Nanobody substitutions at the surface of a YARHG domain

The target is a YARHG domain-containing protein from Hyphomicrobiales, and the sequence used here may be just one domain of it.

Target sequence: MADQPCDQLWQQRNSIFKAGGYCFRTPRAIAAFGNAGCKYDNILDVPLSARDRQVVNDIQRIERIKACPR

Starting nanobody, numbered sequentially rather than by an antibody scheme: DVQLQESGGGLVQAGGSLRLSCAASGSTLSDYTVGWWRQAPGKEREFVARINDKGIIKLADSVKGRFTISIDSAENTLALQMNRLKPEDTAVYYCFAVDDWAYWGQGTQVTVSS

This is the structural model for those sequences.
């Protein structure tokens, strides 16, 4: 994961939230994933499995370390 | 990046009141969904209250009628007014701000004695 470019990390993290039914708020995420049929306006309400939650946490940690753009 | 700092926690007797504050820097709080979660010892974290970027408020059933959430736009702070406190309200309270990314404060301890 640490070797992956910022855009790939960003896409991986947000694809998990898309699958969970998250309603994206930033223009970049809306353009990339769309909001059709989304269910959760608050990212913290999205029901993630324990495995998916760990993957998201790991990606976010690496995005912070790499100073990836949001 | 949003940076969040909680204050106002402490020890209070049951029936008392506390006001928690969360100061934000790096962004304007009213542009986010902002709120409070809490975690009691040995329990999973629990939603308490939030305001979305359109001003719509949601409160957990356990705190309705007792807690009030607000934003002070001039000070860029989030507040939680907690009245008629009960021992079961004892927890570390965390403020949060979210868009497609979640930001958390460090937490402030609230202890309600019987």
């Amino acid at each position: 994961m640490a070797d992956q470019p910022c855009d790939q990390l960003w896409q991986q993290r947000n694809s998990i939230f898309k699958a969970g039914g998250y309603c994206f708020r930033t223009p970049r995420a809306i353009a990339a994933f769309g909001n059709a049929g989304c269910k959760y306006d608050n990212i913290l309400d999205v029901p993630l499995s324990a495995r998916d939650r760990q993957v998201v946490n790991d990606i976010q940690r690496i995005e912070r370390i790499k100073a990836c753009p949001r | 990046d949003v940076q969040l700092q909680e204050s106002g926690g402490g020890l209070v007797q049951a029936g008392g009141s506390l006001r928690l504050s969360c100061a934000a820097s790096g962004s304007t709080l009213s542009d986010y969904t902002v709120g409070w979660w809490r975690q009691a010892p040995g329990k999973e974290r629990e939603f308490v209250a939030r305001i979305n970027d359109k001003g719509i408020i949601k409160l957990a059933d356990s705190v309705k009628g007792r807690f009030t959430i607000s934003i002070d736009s001039a000070e860029n702070t989030l507040a939680l007014q907690m009245n008629r406190l009960k021992p079961e309200d004892t927890a570390v309270y965390y403020c949060f701000a979210v868009d497609d990314w979640a930001y958390w404060g460090q937490g402030t301890q609230v202890t309600v004695s019987s």

Nothing here comes from experiment: structures and outcomes alike are computed.

The target's site is rich in arginine. Arg13, Arg64 and Arg70 lie near Gln60 and Glu63, a loop presents Tyr22, Phe24, Arg25 and Thr26, and the hydrophobic Ile43 and Leu44 sit between Asn42 and Asp45. The starting binder engages mostly through CDR3, while CDR2 sends salt bridges from Arg50 to target Asp45 and from Asp53 to target Arg25. Each variant is built on and compared with the incumbent, the best design so far.

Should the binder carry Asp100Arg, its predicted affinity falls sharply. In CDR3, Asp100 hydrogen-bonds to target Tyr22 and Thr26 and to the backbone of Arg25 and Thr26. With arginine, the binder cannot be placed reliably, probably because a long cation cannot replace a compact hydrogen-bond acceptor against this loop.

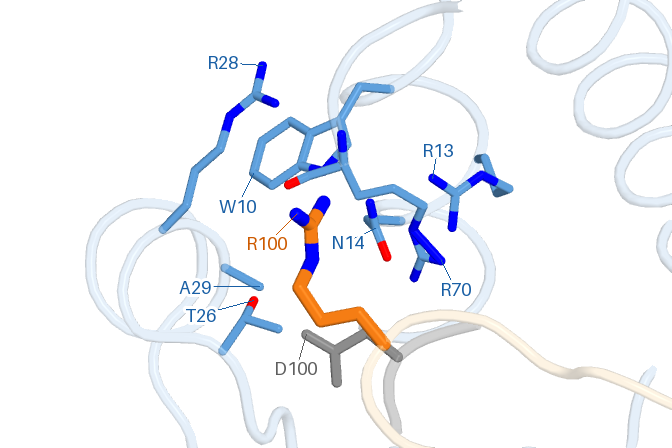
Asp100Arg laid onto the earlier pose, with the old side chain gray, the new one orange, and target residues including Arg13, Thr26 and Arg70 blue. Throughout, dashed lines are the polar contacts of just the one model drawn; the description keeps to bonds found in a majority of the models.

Trp101Phe + Ala102Ile in the binder is expected to raise affinity. The smaller ring keeps tryptophan's contacts with target Arg13, Gln60, Glu63, Arg64 and Arg70. Next along CDR3, alanine only grazed the hydrophobic patch, whereas isoleucine rests against target Leu44 and Gln60 and adds a backbone hydrogen bond to the latter. Better filling may explain the gain, though the substitutions are not separated. This variant becomes the incumbent.

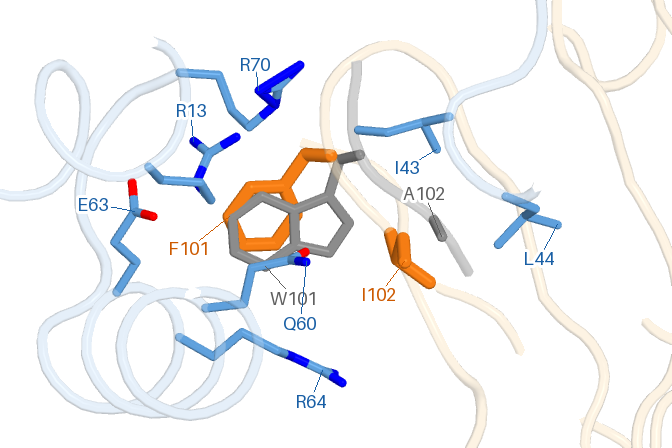
Trp101Phe + Ala102Ile among target Arg13, Leu44, Gln60 and Arg64.

Computed affinity following Thr33Asp + Phe101Glu turns out about the same. In CDR1, Asp33 keeps threonine's contacts with target Asn42 and adds a salt bridge to Arg25. Glu101 trades the ring's broad packing for a salt bridge to target Arg13, and binder Ile102 lets go of target Gln60. Gains and losses seem to cancel, and the incumbent stays.

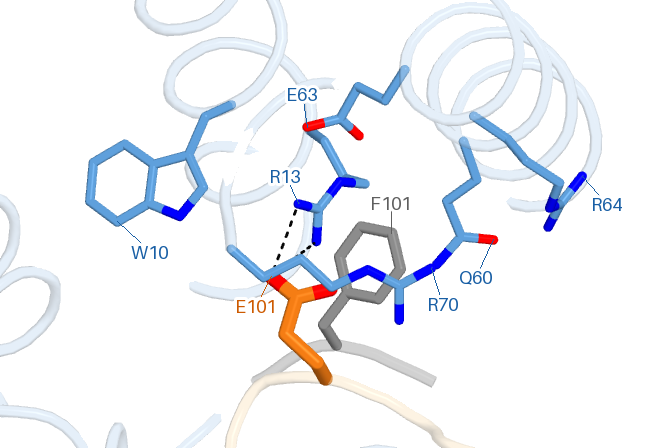
Phe101Glu with target Arg13, Gln60, Glu63 and Arg70.

With Asp31Ala + Asp99Phe, predicted affinity falls. Binder Asp31 in CDR1 only brushed target Arg25, while Asp99 in CDR3 made a backbone hydrogen bond to target Tyr22. No dependable pose emerges, but removing two acids near a basic surface is a plausible cause.

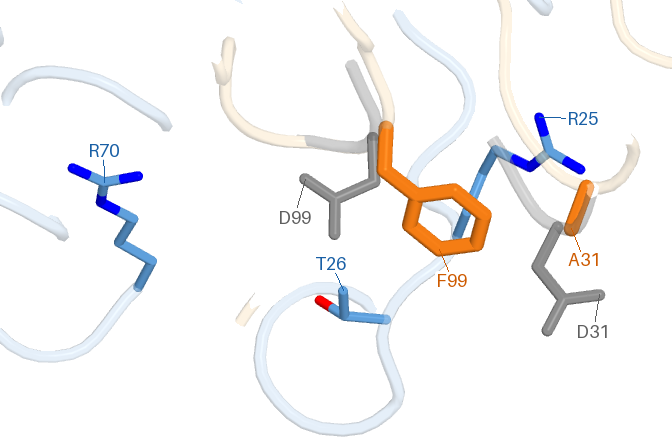
Asp31Ala + Asp99Phe with target Arg25, Thr26 and Arg70.

Phe96Asp is expected to raise affinity greatly, and it is carried forward. Both side chains, at the base of CDR3, lie against target Leu44. Around them, binder Trp37 gains contact with target Leu44 and binder Arg50 with target Asn42, while binder Thr33 moves its hydrogen bond from target Asn42 to Arg25. Aspartate is an odd partner for leucine, so perhaps removing the ring lets its neighbours settle.

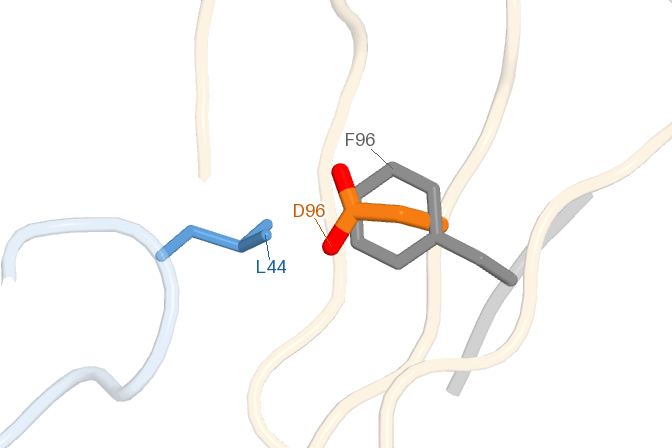
Phe96Asp beside target Leu44.

Modelled affinity following Asp99Thr + Ile102Leu turns out far lower. Threonine preserves aspartate's contacts with target Tyr22 and Arg25, but not its charge. Leucine keeps a backbone bond to target Gln60 yet leaves Ile43 and Leu44, and binder Asp1 and Val2 lose their bonds to target Arg64. Either charge or side-chain shape could be responsible.

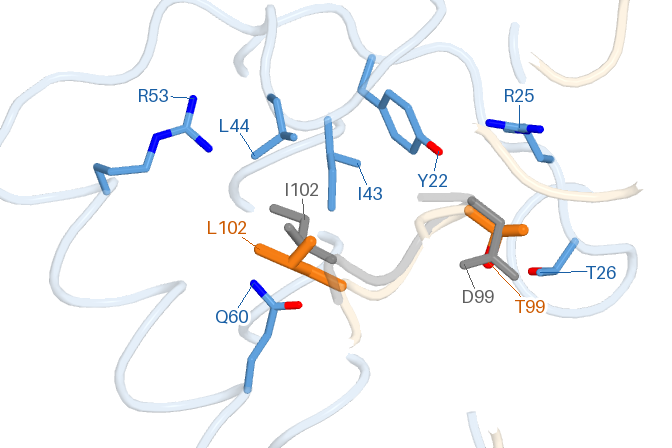
Asp99Thr + Ile102Leu with target Tyr22, Arg25, Ile43, Leu44 and Gln60.

Should the binder carry Asp99Arg, its predicted affinity drops steeply. The backbone bond to target Tyr22 survives, but packing against target Arg25 goes, as do the hydrogen bonds that binder Thr33 and Val98 made to it. Repulsion between the two arginines is the likely reason.

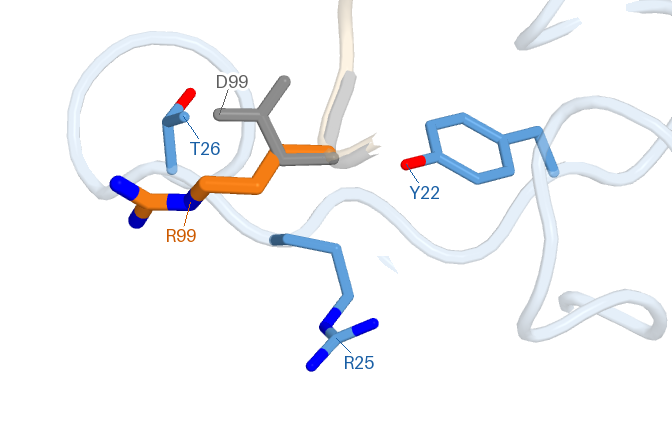
Asp99Arg with target Tyr22, Arg25 and Thr26.

Thr33Trp + Tyr103Ala is expected to lower affinity. Tryptophan leans on target Asp41 and Asn42 but gives up threonine's hydrogen bond to Arg25. At the end of CDR3, alanine scarcely reaches target Arg64, where tyrosine had packed. The new contacts apparently do not repay these losses.

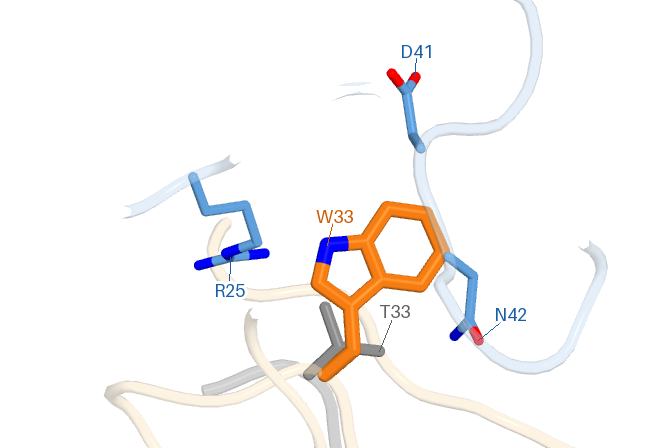
Thr33Trp with target Arg25, Asp41 and Asn42.

Computed affinity following Ser30Arg comes out lower. Neither residue at this CDR1 position keeps in touch with the target, so the contacts offer no explanation. Longer-range repulsion from the basic site is one possibility.

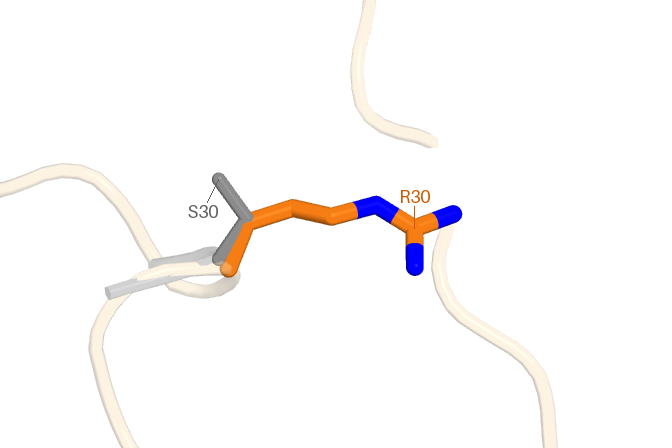
Ser30Arg, with no target residue near enough to draw.

If the binder takes Arg50Tyr + Phe101Tyr, its predicted affinity falls a long way, and its placement becomes uncertain. Arg50 touched target Asn42 and formed a salt bridge with Asp45, which tyrosine cannot reproduce. The other substitution adds a hydroxyl to the ring lying among target Arg13, Gln60 and Arg64. I suspect the lost bridge, but neither change is tested alone.

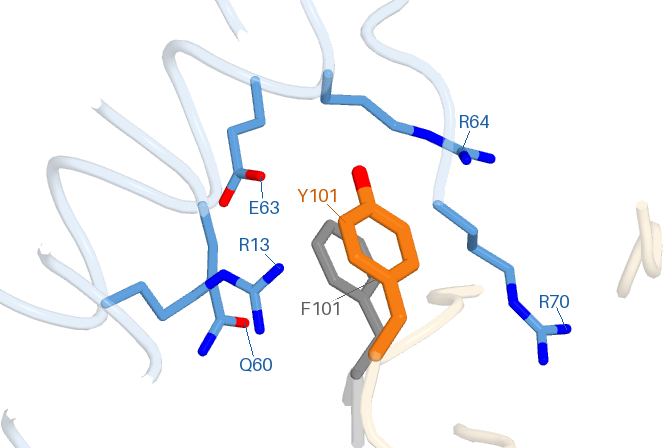
Phe101Tyr among target Arg13, Gln60, Glu63, Arg64 and Arg70.

Thr33Tyr + Asp96Phe is expected to lower affinity severely. Tyrosine exchanges a hydrogen bond to target Arg25 for packing on Arg25, Asp41 and Asn42. The restored Phe96 still meets target Leu44, but binder Arg50 leaves target Asn42 and the binder's N-terminus releases target Arg64. This fits the earlier preference for Asp96, although bulk at 33 may also cost something.

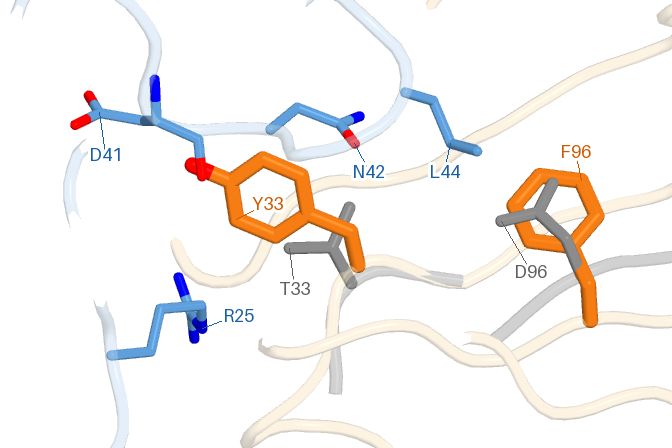
Thr33Tyr + Asp96Phe with target Arg25, Asp41, Asn42 and Leu44.

Modelled affinity following Thr33Gly + Asp53Ser turns out lower. Both substitutions appear to loosen the hold on target Arg25: glycine loses threonine's hydrogen bond, and serine offers a neutral hydrogen bond where aspartate made a salt bridge.

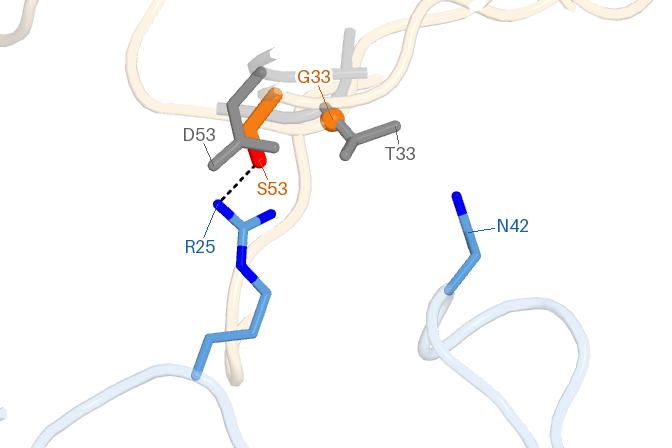
Thr33Gly + Asp53Ser with target Arg25 and Asn42.

Should the binder carry Thr33Ser + Ile102Val, its predicted affinity falls. Serine hydrogen-bonds to target Asn42 instead of Arg25. Valine retains target Leu44 and the backbone bond to Gln60 but loses Ile43, presumably because it is a carbon shorter.

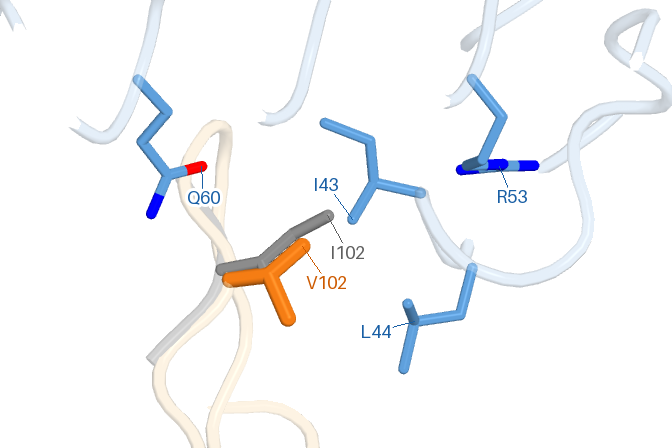
Ile102Val with target Ile43, Leu44 and Gln60.

Thr33Ser + Val98Ser is expected to raise affinity, and becomes the incumbent. Ser33 again switches to target Asn42. In CDR3, Val98 lay against target Ile43 and Leu44 and made a backbone bond to Arg25, all of which Ser98 merely skims, so the contacts do not explain the gain. Since the previous variant also has Ser33, the difference between them lies at binder positions 98 and 102.

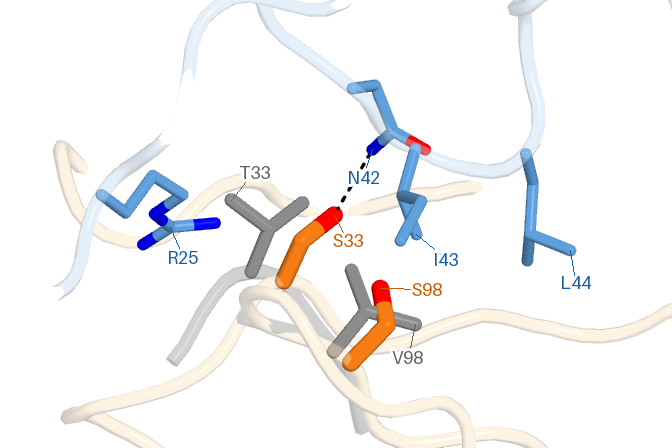
Thr33Ser + Val98Ser with target Arg25, Asn42, Ile43 and Leu44.

Computed affinity following Asp100Gly + Tyr103Asp turns out much lower. Glycine abandons the hydrogen-bond network with the target loop, and the pose shifts. Where tyrosine packed on target Arg64, Asp103 forms salt bridges to Arg64 and Arg70, but binder Asp1 loses those same partners, so there is probably little net compensation.

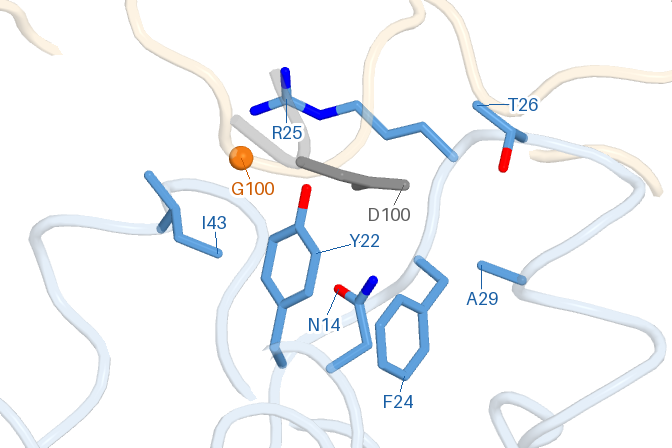
Asp100Gly with target Tyr22, Phe24, Arg25 and Thr26.

With Asp100Ser + Phe101Ile, predicted affinity falls sharply, and no trustworthy complex emerges. Serine lacks the charge and reach that aspartate brought to the target loop, and isoleucine probably cannot cover the surface that the ring spanned around target Arg13 and Arg64.

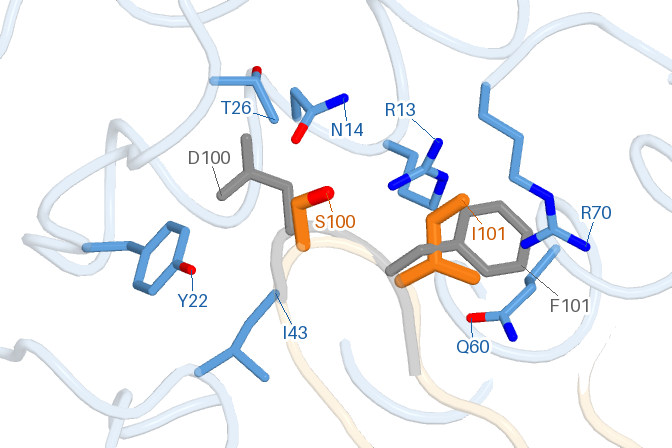
Asp100Ser + Phe101Ile with target Arg13, Tyr22, Thr26 and Gln60.

Asp100Asn + Phe101Met is expected to lower affinity greatly. Asparagine keeps the backbone bond to target Arg13 but leaves the Tyr22 loop for the backbone of Arg70, and methionine retains only target Gln60 of the ring's partners. Asparagine is so close to aspartate in shape that the carboxylate itself seems to matter, though Met101 may share the blame.

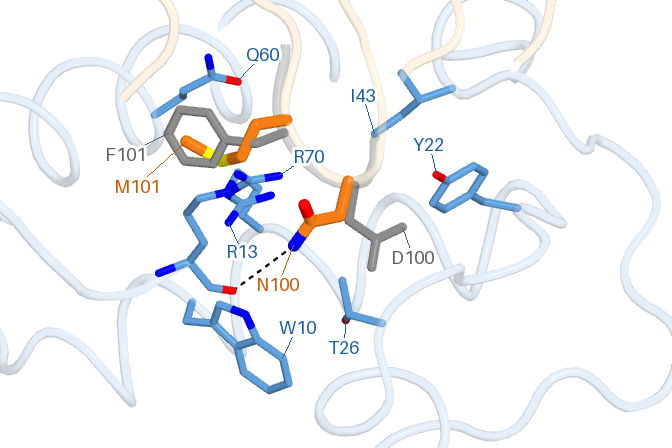
Asp100Asn + Phe101Met with target Arg13, Tyr22, Thr26, Gln60 and Arg70.

The best design overall carries Thr33Ser + Phe96Asp + Val98Ser + Trp101Phe + Ala102Ile. It is predicted to bind far better than the start, and its interface is modelled with confidence.

Final sequence: DVQLQESGGGLVQAGGSLRLSCAASGSTLSDYSVGWWRQAPGKEREFVARINDKGIIKLADSVKGRFTISIDSAENTLALQMNRLKPEDTAVYYCDASDDFIYWGQGTQVTVSS

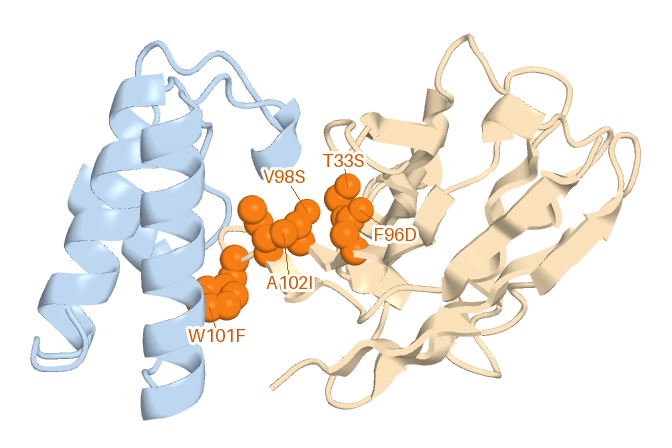
The final complex, with the target pale blue, the binder pale orange and the side chains that differ from the start as orange spheres.

The predictions favor an interface carried by CDR3. Binder Asp100 anchors the target loop from Tyr22 to Thr26, and every variant replacing it fares far worse. Phenylalanine at 101 suits the surface among the target's arginines, although glutamate there breaks even alongside Asp33, and isoleucine at 102 covers target Ile43 and Leu44 more fully than leucine or valine. Aspartate is strongly preferred to phenylalanine at 96 and to arginine at 99, while serine at 98 succeeds in company with Ser33.

Around that core, the predictions favor a small hydrogen-bonding side chain at binder position 33, Tyr103 against target Arg64, and intact salt bridges from binder Asp1, Arg50 and Asp53, though this evidence comes from paired substitutions or contacts alone. They argue against adding arginine near this basic site, against aromatic bulk at 96 and probably 33, and above all against giving up the carboxylate at 100.